# Shaping a nanobody against a Burkholderiales DNA-binding protein

The target is a DNA-binding protein from Burkholderiales, possibly just one domain of it. The binder is a 116-residue nanobody.

Target sequence: MTDDLARELNEQFVQQFGPILSSAELVKALGYSSMAAYRQAITRDTVPVPLFQIRNRRGRFALARDVAIWLSEQRRSATMGGSARSTNDAK

Starting nanobody: QVQLQESGGGLVQAGGSLRLSCAASGNSIDTKFMGWYRQAPGKEREFVAGIHLFLTLYADSVKGRFTISRDNAKNTVYLQMNSLKPEDTAVYYCAALDLPEGEVYWGQGTQVTVSS

Structure prediction before any mutation:
Amino acid sequence: MTDDLARELNEQFVQQFGPILSSAELVKALGYSSMAAYRQAITRDTVPVPLFQIRNRRGRFALARDVAIWLSEQRRSATMGGSARSTNDAK
Amino acid sequence: QVQLQESGGGLVQAGGSLRLSCAASGNSIDTKFMGWYRQAPGKEREFVAGIHLFLTLYADSVKGRFTISRDNAKNTVYLQMNSLKPEDTAVYYCAALDLPEGEVYWGQGTQVTVSS
């Protein structure tokens, strides 16, 4: 169930980074190849989790919980598209 | 593009241990969600364990018996399988998920057979 796995992921995120992830942590957690790719995603509004700003802090932030939920869903999606050799997204 | 090669499967008696390896080439696995999945005859493929950065996930059926780990310098993911049961018999597949879009790359699989 997505909630159970998301909770387990959130606990691990919080232990390592706290309940809020900074841009540097988000680039890695969301799998962007670079900070530049992440910034482009912000500009195009394609970042898969809600972002917010914190007073007197540079950059954008996200709740660890939201990233954990999203990541648990990506794991499940692999099995839904995972009959053998499915890499049809290369376009 | 990433290519995945599993190794370490084989025949083992119940209660035994095996260590699977998944060597990746063509691209780094540092930012990818790496997972182990398995498929027994006549069953659908199921999630076994996953690792992303420092995060680890396990299916309930393997918690406490299996451990996933990663060596980024070797671009390799491991699955340590202890206290093996006949029900663990399956082809084990390594998968790499290219986040954030979630594109999936699969290895060819390695057979694990656990005899009673």

All structures and changes in binding here are computed from predicted interfaces, not measured. Numbering runs sequentially along each chain, without an antibody scheme.

The starting design lays CDR2 across a largely helical surface. Binder Leu53 touches target Lys28 and Ala29, while binder Phe54, Leu55 and Leu57 cover the target's Leu5, Leu9, Gln12, Phe13, Gln16 and Phe17. CDR3 reaches target Trp70, Gln74 and Ala78, and binder Phe33, Tyr37 and Phe47 gather around target Arg75. Each variant is compared with the baseline, the best design so far.

## 1. L53G and L57Q

Together, L53G and L57Q score far below the baseline. No reliable pose emerges, so only the old contacts offer clues. Glycine removes the side chain that lay on target Lys28 and Ala29, and glutamine brings a polar group to target Leu5 and Leu9. Either could contribute.

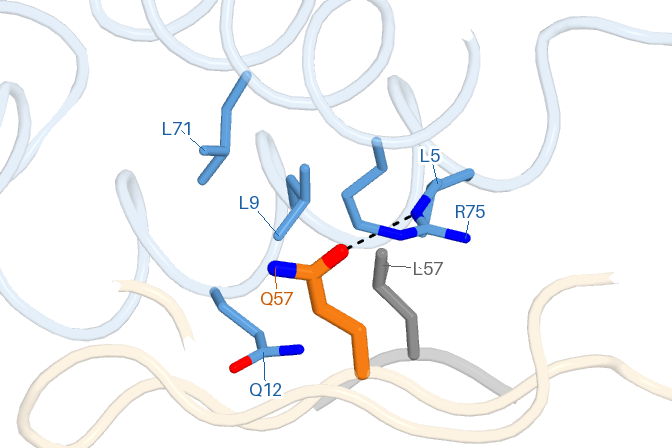
L57Q near target Leu5, Leu9 and Arg75, with the old side chain gray, the new one orange and target residues blue. The close-ups each come from a single predicted structure, whose polar contacts are dashed; the text counts only contacts that most of the models share.

## 2. F33W and L55R

With F33W and L55R, the modelled interaction gets far weaker, and the binder cannot be placed with confidence. Binder Phe33 lay against target Leu71 and Arg75, where tryptophan needs more room. Binder Leu55 covered target Leu9, Gln12 and Phe13, a mostly greasy spot that probably accommodates charge poorly.

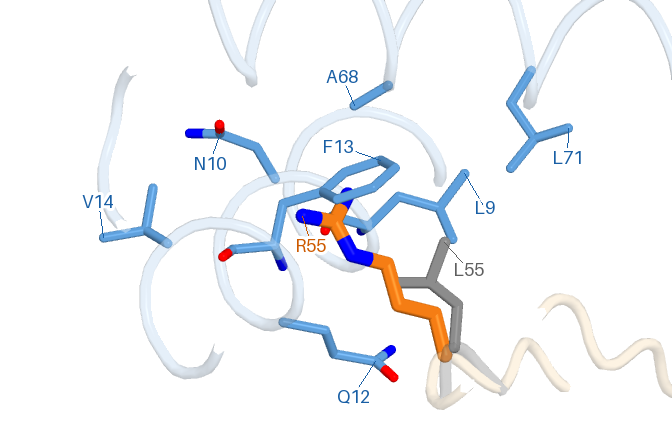
L55R, overlaid on the earlier design's pose, near target Leu9, Gln12, Phe13 and Leu71.

## 3. L53F and V104W

The variant carrying L53F and V104W scores above the baseline. Binder Phe53 keeps target Lys28 and Ala29 and also reaches Phe17. Where valine touched only target Ala78, binder Trp104 adds Arg75, Ala84 and a hydrogen bond to Ser77, although binder Leu97 lets go of Ala78. Both rings plausibly fill open space, and both swaps carry forward.

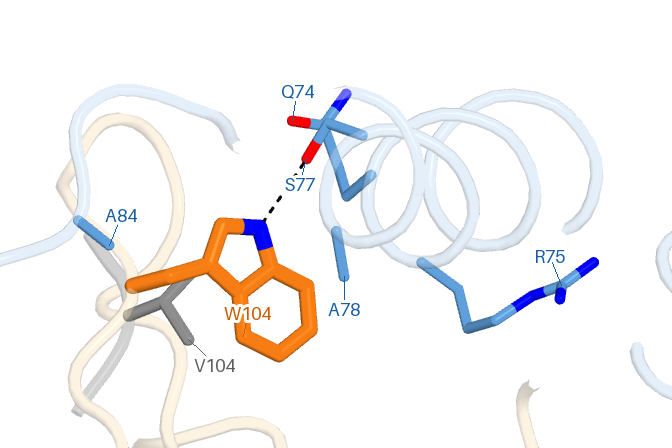
V104W beside target Arg75, Ser77, Ala78 and Ala84.

## 4. F53I, L55V and E103K

Combining F53I, L55V and E103K makes the modelled interaction weaker. Binder Ile53 no longer reaches target Phe17, and neighbouring His52 loses a hydrogen bond to the target's Lys28 backbone. Binder Val55 retains leucine's partners, while Lys103 gives up glutamate's contact with target Arg85. The smaller side chains may loosen CDR2's fit.

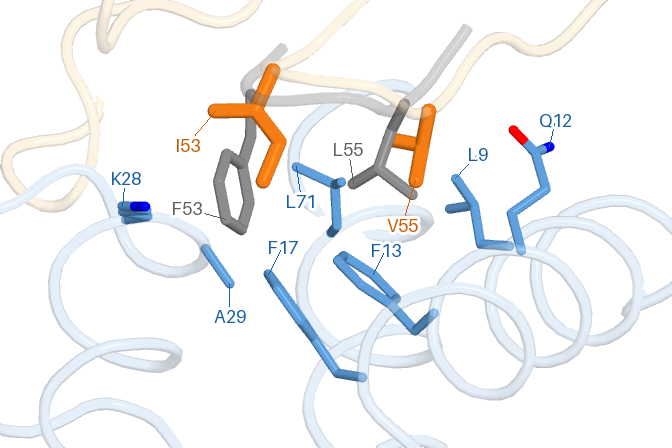
L55V and F53I among target Leu9, Phe13, Phe17, Lys28 and Ala29.

## 5. T31N and F54M

T31N with F54M scores far below the baseline. Binder Asn31 only grazes the target's Gly31 to Ser33 loop, where threonine rested on Gly31. Binder Met54 holds target Gln16 and Phe17 but loses Gln12 and Phe13, and binder Trp104 drops its bond to target Ser77. These losses seem to outweigh small gains nearby.

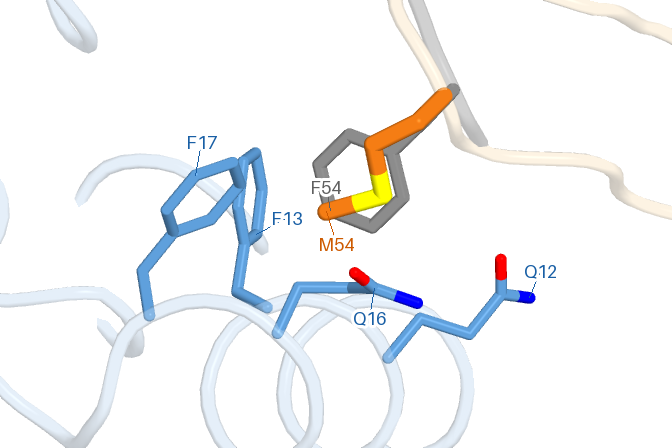
F54M against target Gln12, Phe13, Gln16 and Phe17.

## 6. L55N and L57F

The modelled interaction becomes far weaker under L55N and L57F, with no trustworthy pose. Both binder leucines touched target Leu9. Asparagine is about leucine's size but costs more to strip of water, and phenylalanine may crowd target Leu5 and Leu9.

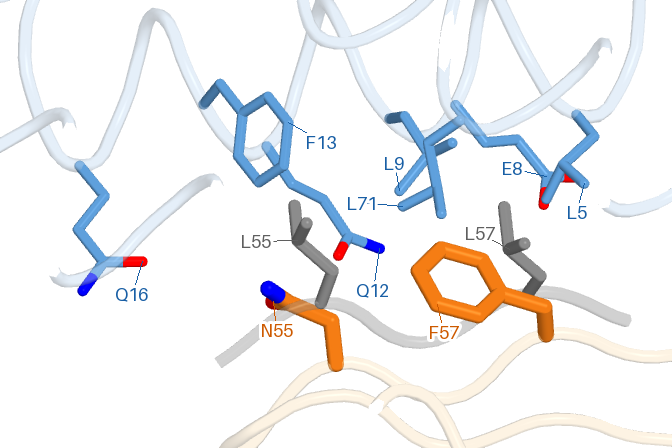
L57F and L55N near target Leu5, Leu9, Gln12 and Phe13.

## 7. F53H and L99K

A variant with F53H and L99K scores far below the baseline and has no dependable placement. Histidine offers a smaller, more polar ring to target Phe17 and Ala29. Lysine introduces charge where binder Leu99 met target Trp70 and Gln74. Both plausibly spoil nonpolar packing.

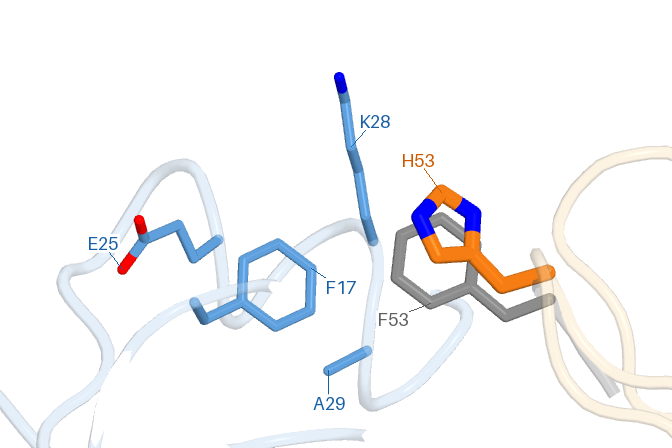
F53H beside target Phe17, Glu25, Lys28 and Ala29.

## 8. T31S, F54W and L55Q

Swapping in T31S, F54W and L55Q leaves the modelled interaction far weaker and the pose unresolved. Serine trims the side chain touching target Gly31, tryptophan adds bulk at target Phe13 and Phe17, and glutamine puts an amide by target Leu9. Their effects cannot be separated.

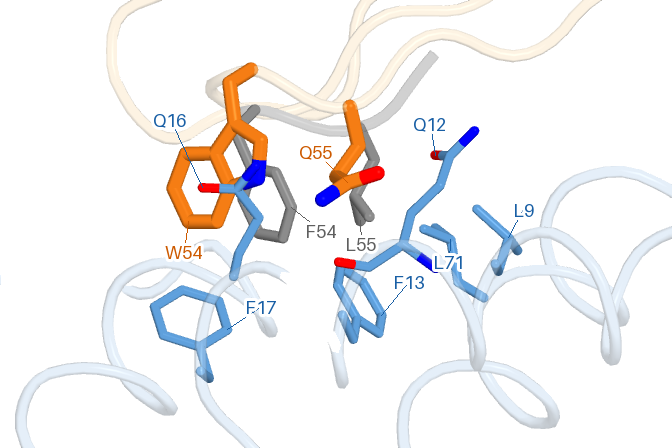
F54W and L55Q near target Leu9, Gln12, Phe13, Gln16 and Phe17.

## 9. F53L and L57D

F53L plus L57D scores below the baseline. Binder Asp57 trades target Leu9 for a salt bridge with Arg75, still touching Leu5. Binder Leu53, however, falls short of target Phe17, and binder His52 loses its bond to target Lys28, both as with isoleucine. Binder Leu55 also slips off target Leu9.

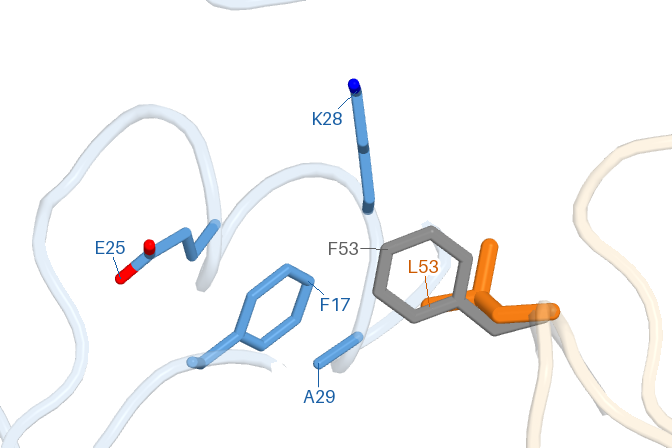
F53L next to target Phe17, Lys28 and Ala29.

## 10. L57D and E101I

Pairing L57D with E101I makes the modelled interaction far stronger. Binder Asp57 again bridges to target Arg75, now with binder Phe53 retained. Binder Glu101 only brushed target Thr46, and isoleucine finds no lasting partner. The bridge is the likeliest benefit, though it is not isolated, and binder Tyr37's hydrogen bond and Lys63's bridge to target Glu8 disappear. Both swaps join the baseline.

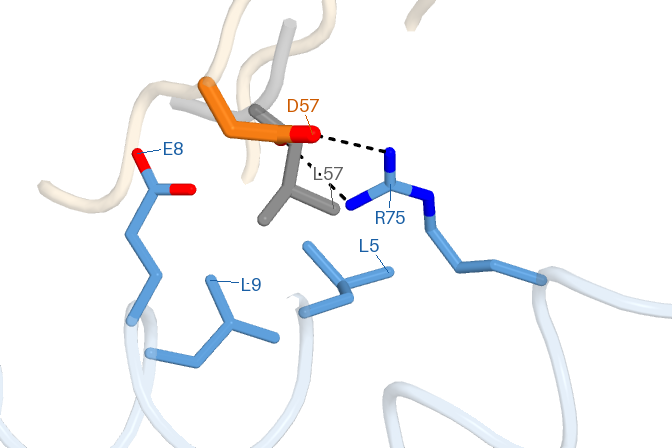
L57D among target Leu5, Glu8, Leu9 and Arg75.

## 11. T56L and L97T

With T56L and L97T, the design scores far below the baseline. Binder position 56 still bonds to target Gln12, since it uses its backbone. The shorter Thr97 leaves target Gln74, and binder Trp104 loses target Arg75 and Ser77, suggesting that Leu97 helps seat CDR3. Binder Asp57 also nears the like-charged target Glu8.

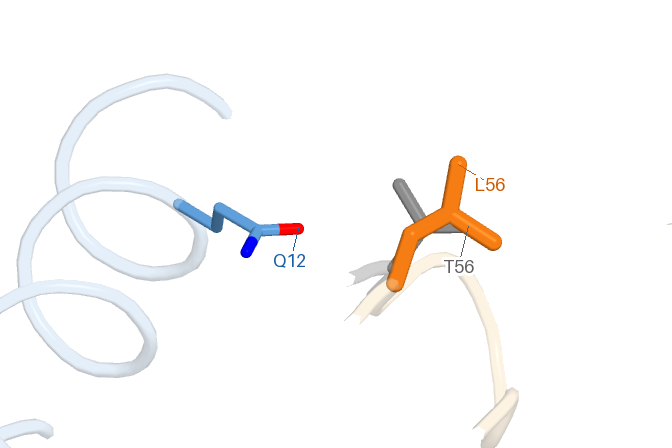
T56L beside target Gln12.

## 12. F33I and L55Y

The modelled interaction is far weaker after F33I and L55Y. Binder Ile33 abandons target Arg75 and merely skims Leu71, while binder Tyr55 keeps target Leu9 but loses Gln12 and Phe13. The pose moves and neighbouring contacts fall away, perhaps because tyrosine is too long for leucine's place.

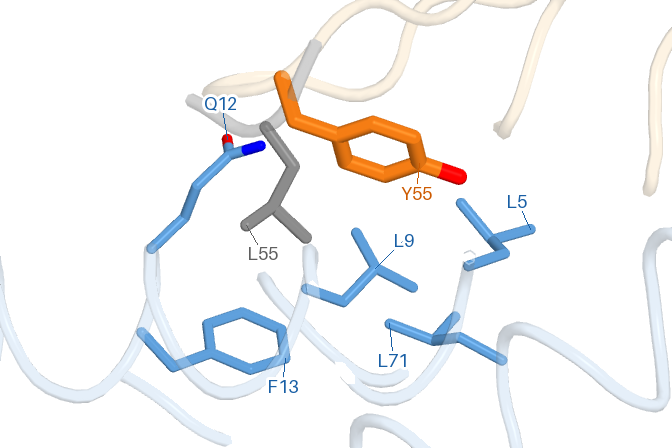
L55Y near target Leu9, Gln12, Phe13 and Leu71.

## 13. F54H and W104T

F54H and W104T together score far below the baseline. Binder His54 loses target Phe13 and Phe17, and binder Thr104 surrenders tryptophan's hold on target Arg75, Ser77 and Ala78. Each retains only glancing contacts. With two broad surfaces diminished, the binder shifts, probably for lack of anchoring.

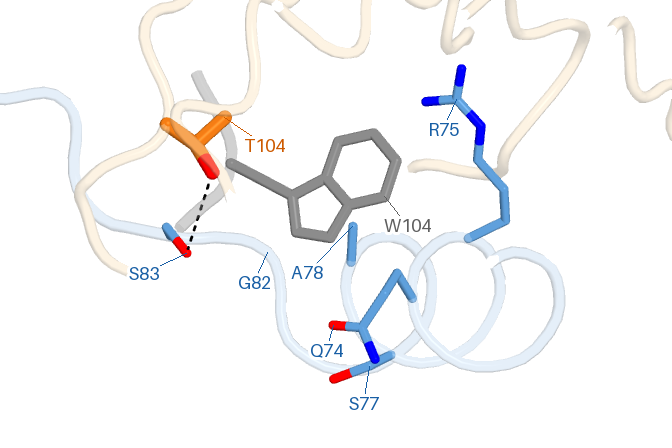
W104T near target Arg75, Ser77, Ala78 and Ser83.

## 14. T31N, F54M and E103K

Under T31N, F54M and E103K, the modelled interaction gets stronger. Binder Asn31 now hydrogen-bonds to the target's Gly31 backbone and lies against Tyr32 and Ser33. Binder Met54 keeps all of phenylalanine's partners, and Phe53 gains target Phe13. Binder Lys103 touches target Lys91, where glutamate grazed Arg85. All three swaps are kept.

The first two scored far lower in variant 5, without Asp57, Ile101 or Lys103, so their value appears to depend on the rest of the binder.

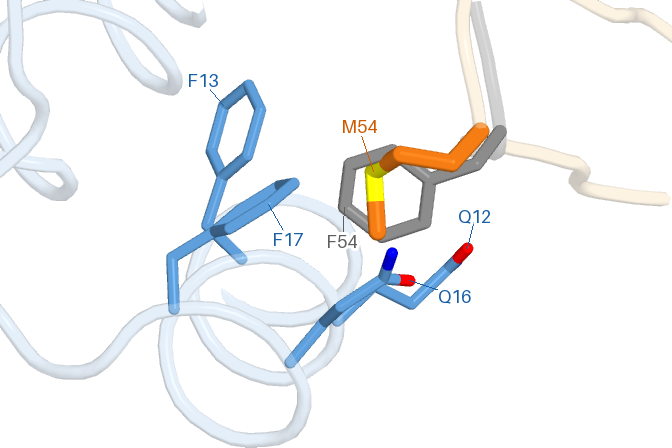
F54M beside target Gln12, Phe13, Gln16 and Phe17.

## 15. L55N and W104V

Introducing L55N and W104V gives a score far below the baseline and no credible pose. Valine is too short to match tryptophan's reach to target Arg75 and Ser77. Yet the starting design docks with valine there, which casts more suspicion on asparagine facing target Leu9 and Phe13.

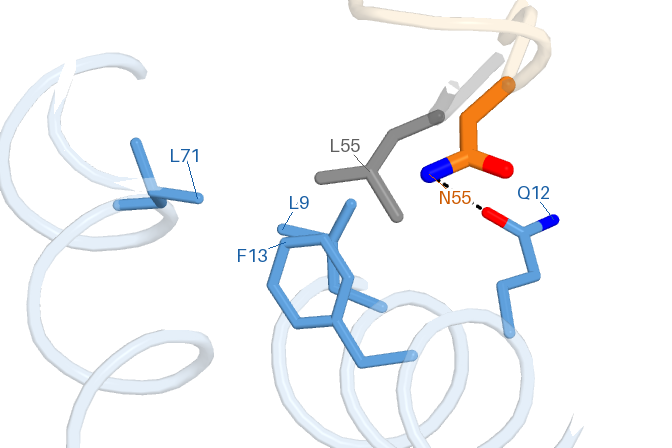
L55N near target Leu9, Gln12, Phe13 and Leu71.

## 16. L55R and L99W

L55R and L99W make the modelled interaction far weaker, leaving the binder's position uncertain. Arginine again brings charge to target Leu9 and Phe13. Binder Leu99 nestles among target Leu30, Gly31, Trp70, Leu71 and Gln74, probably with little room for a double ring.

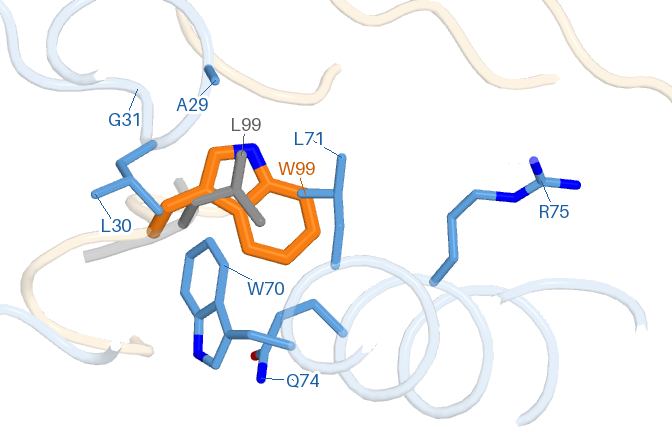
L99W among target Leu30, Gly31, Trp70, Leu71 and Gln74.

## 17. F53W, D57N and L99N

The combination of F53W, D57N and L99N scores far below the baseline, and the pose changes. Binder Trp53 reaches no new partners. Neutral Asn57 reduces the salt bridge with target Arg75 to a hydrogen bond. Binder Asn99 bonds to the target's Leu30 backbone but loses Leu71 and Gln74. New hydrogen bonds apparently cannot replace the lost charge pairing and packing.

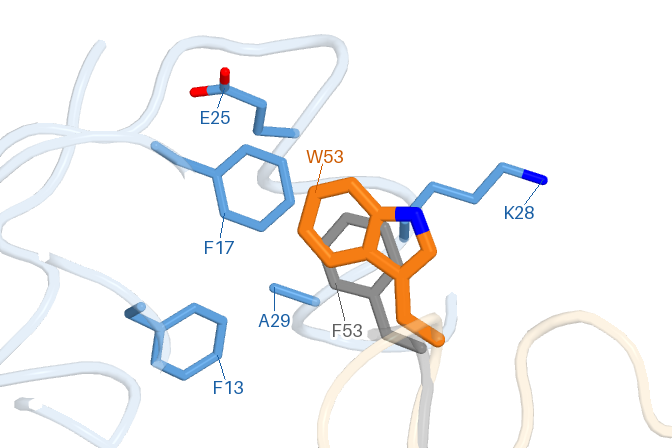
F53W against target Phe13, Phe17, Glu25, Lys28 and Ala29.

## 18. F53R and T56S

With F53R and T56S, the modelled interaction turns far weaker, and no convincing pose remains. Arginine could pair with target Glu25, but it would also face Lys28 and the rings of Phe13 and Phe17. Serine can still make the backbone bond to target Gln12, so the lost phenylalanine is the likelier cause.

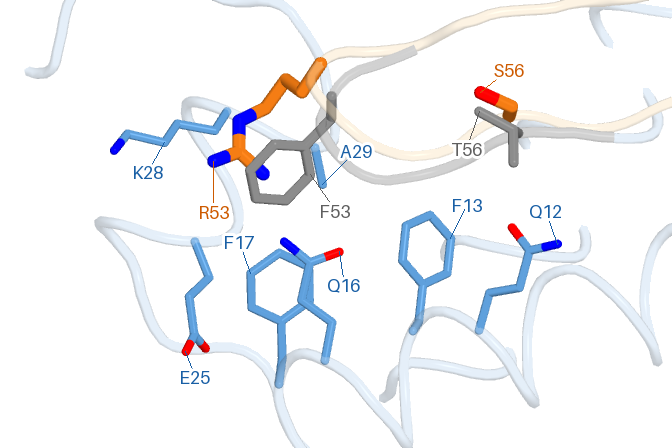
F53R and T56S near target Gln12, Phe13, Phe17, Glu25 and Lys28.

## 19. N31L, L55V and D57W

N31L, L55V and D57W score far below the baseline, without a well-defined pose. Leucine has no side-chain group to bond with target Gly31, and tryptophan cannot form a salt bridge with target Arg75. Valine kept its contacts in variant 4, so the other swaps may matter more.

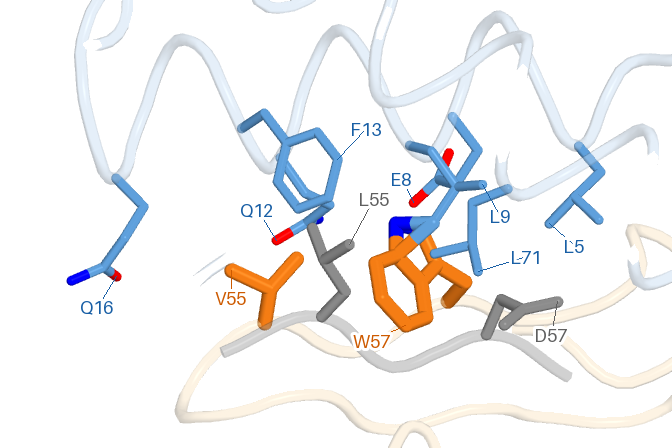
D57W and L55V near target Leu5, Glu8, Leu9, Gln12 and Phe13.

## What this target wants from a binder

The best design is variant 14, which carries T31N, L53F, F54M, L57D, E101I, E103K and V104W. It scores far above the start, with a confidently predicted interface.

Final nanobody: QVQLQESGGGLVQAGGSLRLSCAASGNSIDNKFMGWYRQAPGKEREFVAGIHFMLTDYADSVKGRFTISRDNAKNTVYLQMNSLKPEDTAVYYCAALDLPIGKWYWGQGTQVTVSS

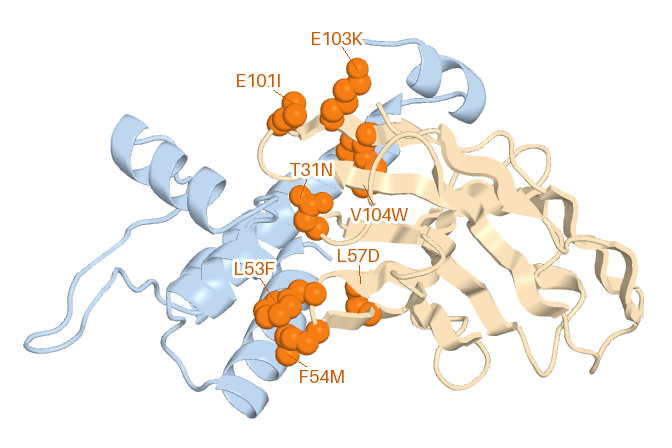
The whole final complex, with the target pale blue, the binder pale orange and side chains that differ from the start as orange spheres.

The predictions favor a nonpolar CDR2 core over target Leu9, Phe13, Phe17 and Ala29: phenylalanine at binder position 53, phenylalanine or, in the right context, methionine at 54, and leucine at 55. At its edge they favor binder Asp57 paired with target Arg75, and Phe33 lying against that same arginine. In CDR3 they favor leucines at 97 and 99 along target Trp70 to Gln74, and Trp104 across target Arg75 to Ala78. Binder Asn31 can bond to the target's Gly31 loop, while the contacts say little about the value of Ile101 and Lys103.

Because swaps always come in groups, each preference is an inference. The predictions argue against polar or charged side chains at binder positions 53 to 55 and 99, against shrinking 53 or 104, and against adding bulk where a leucine already fits.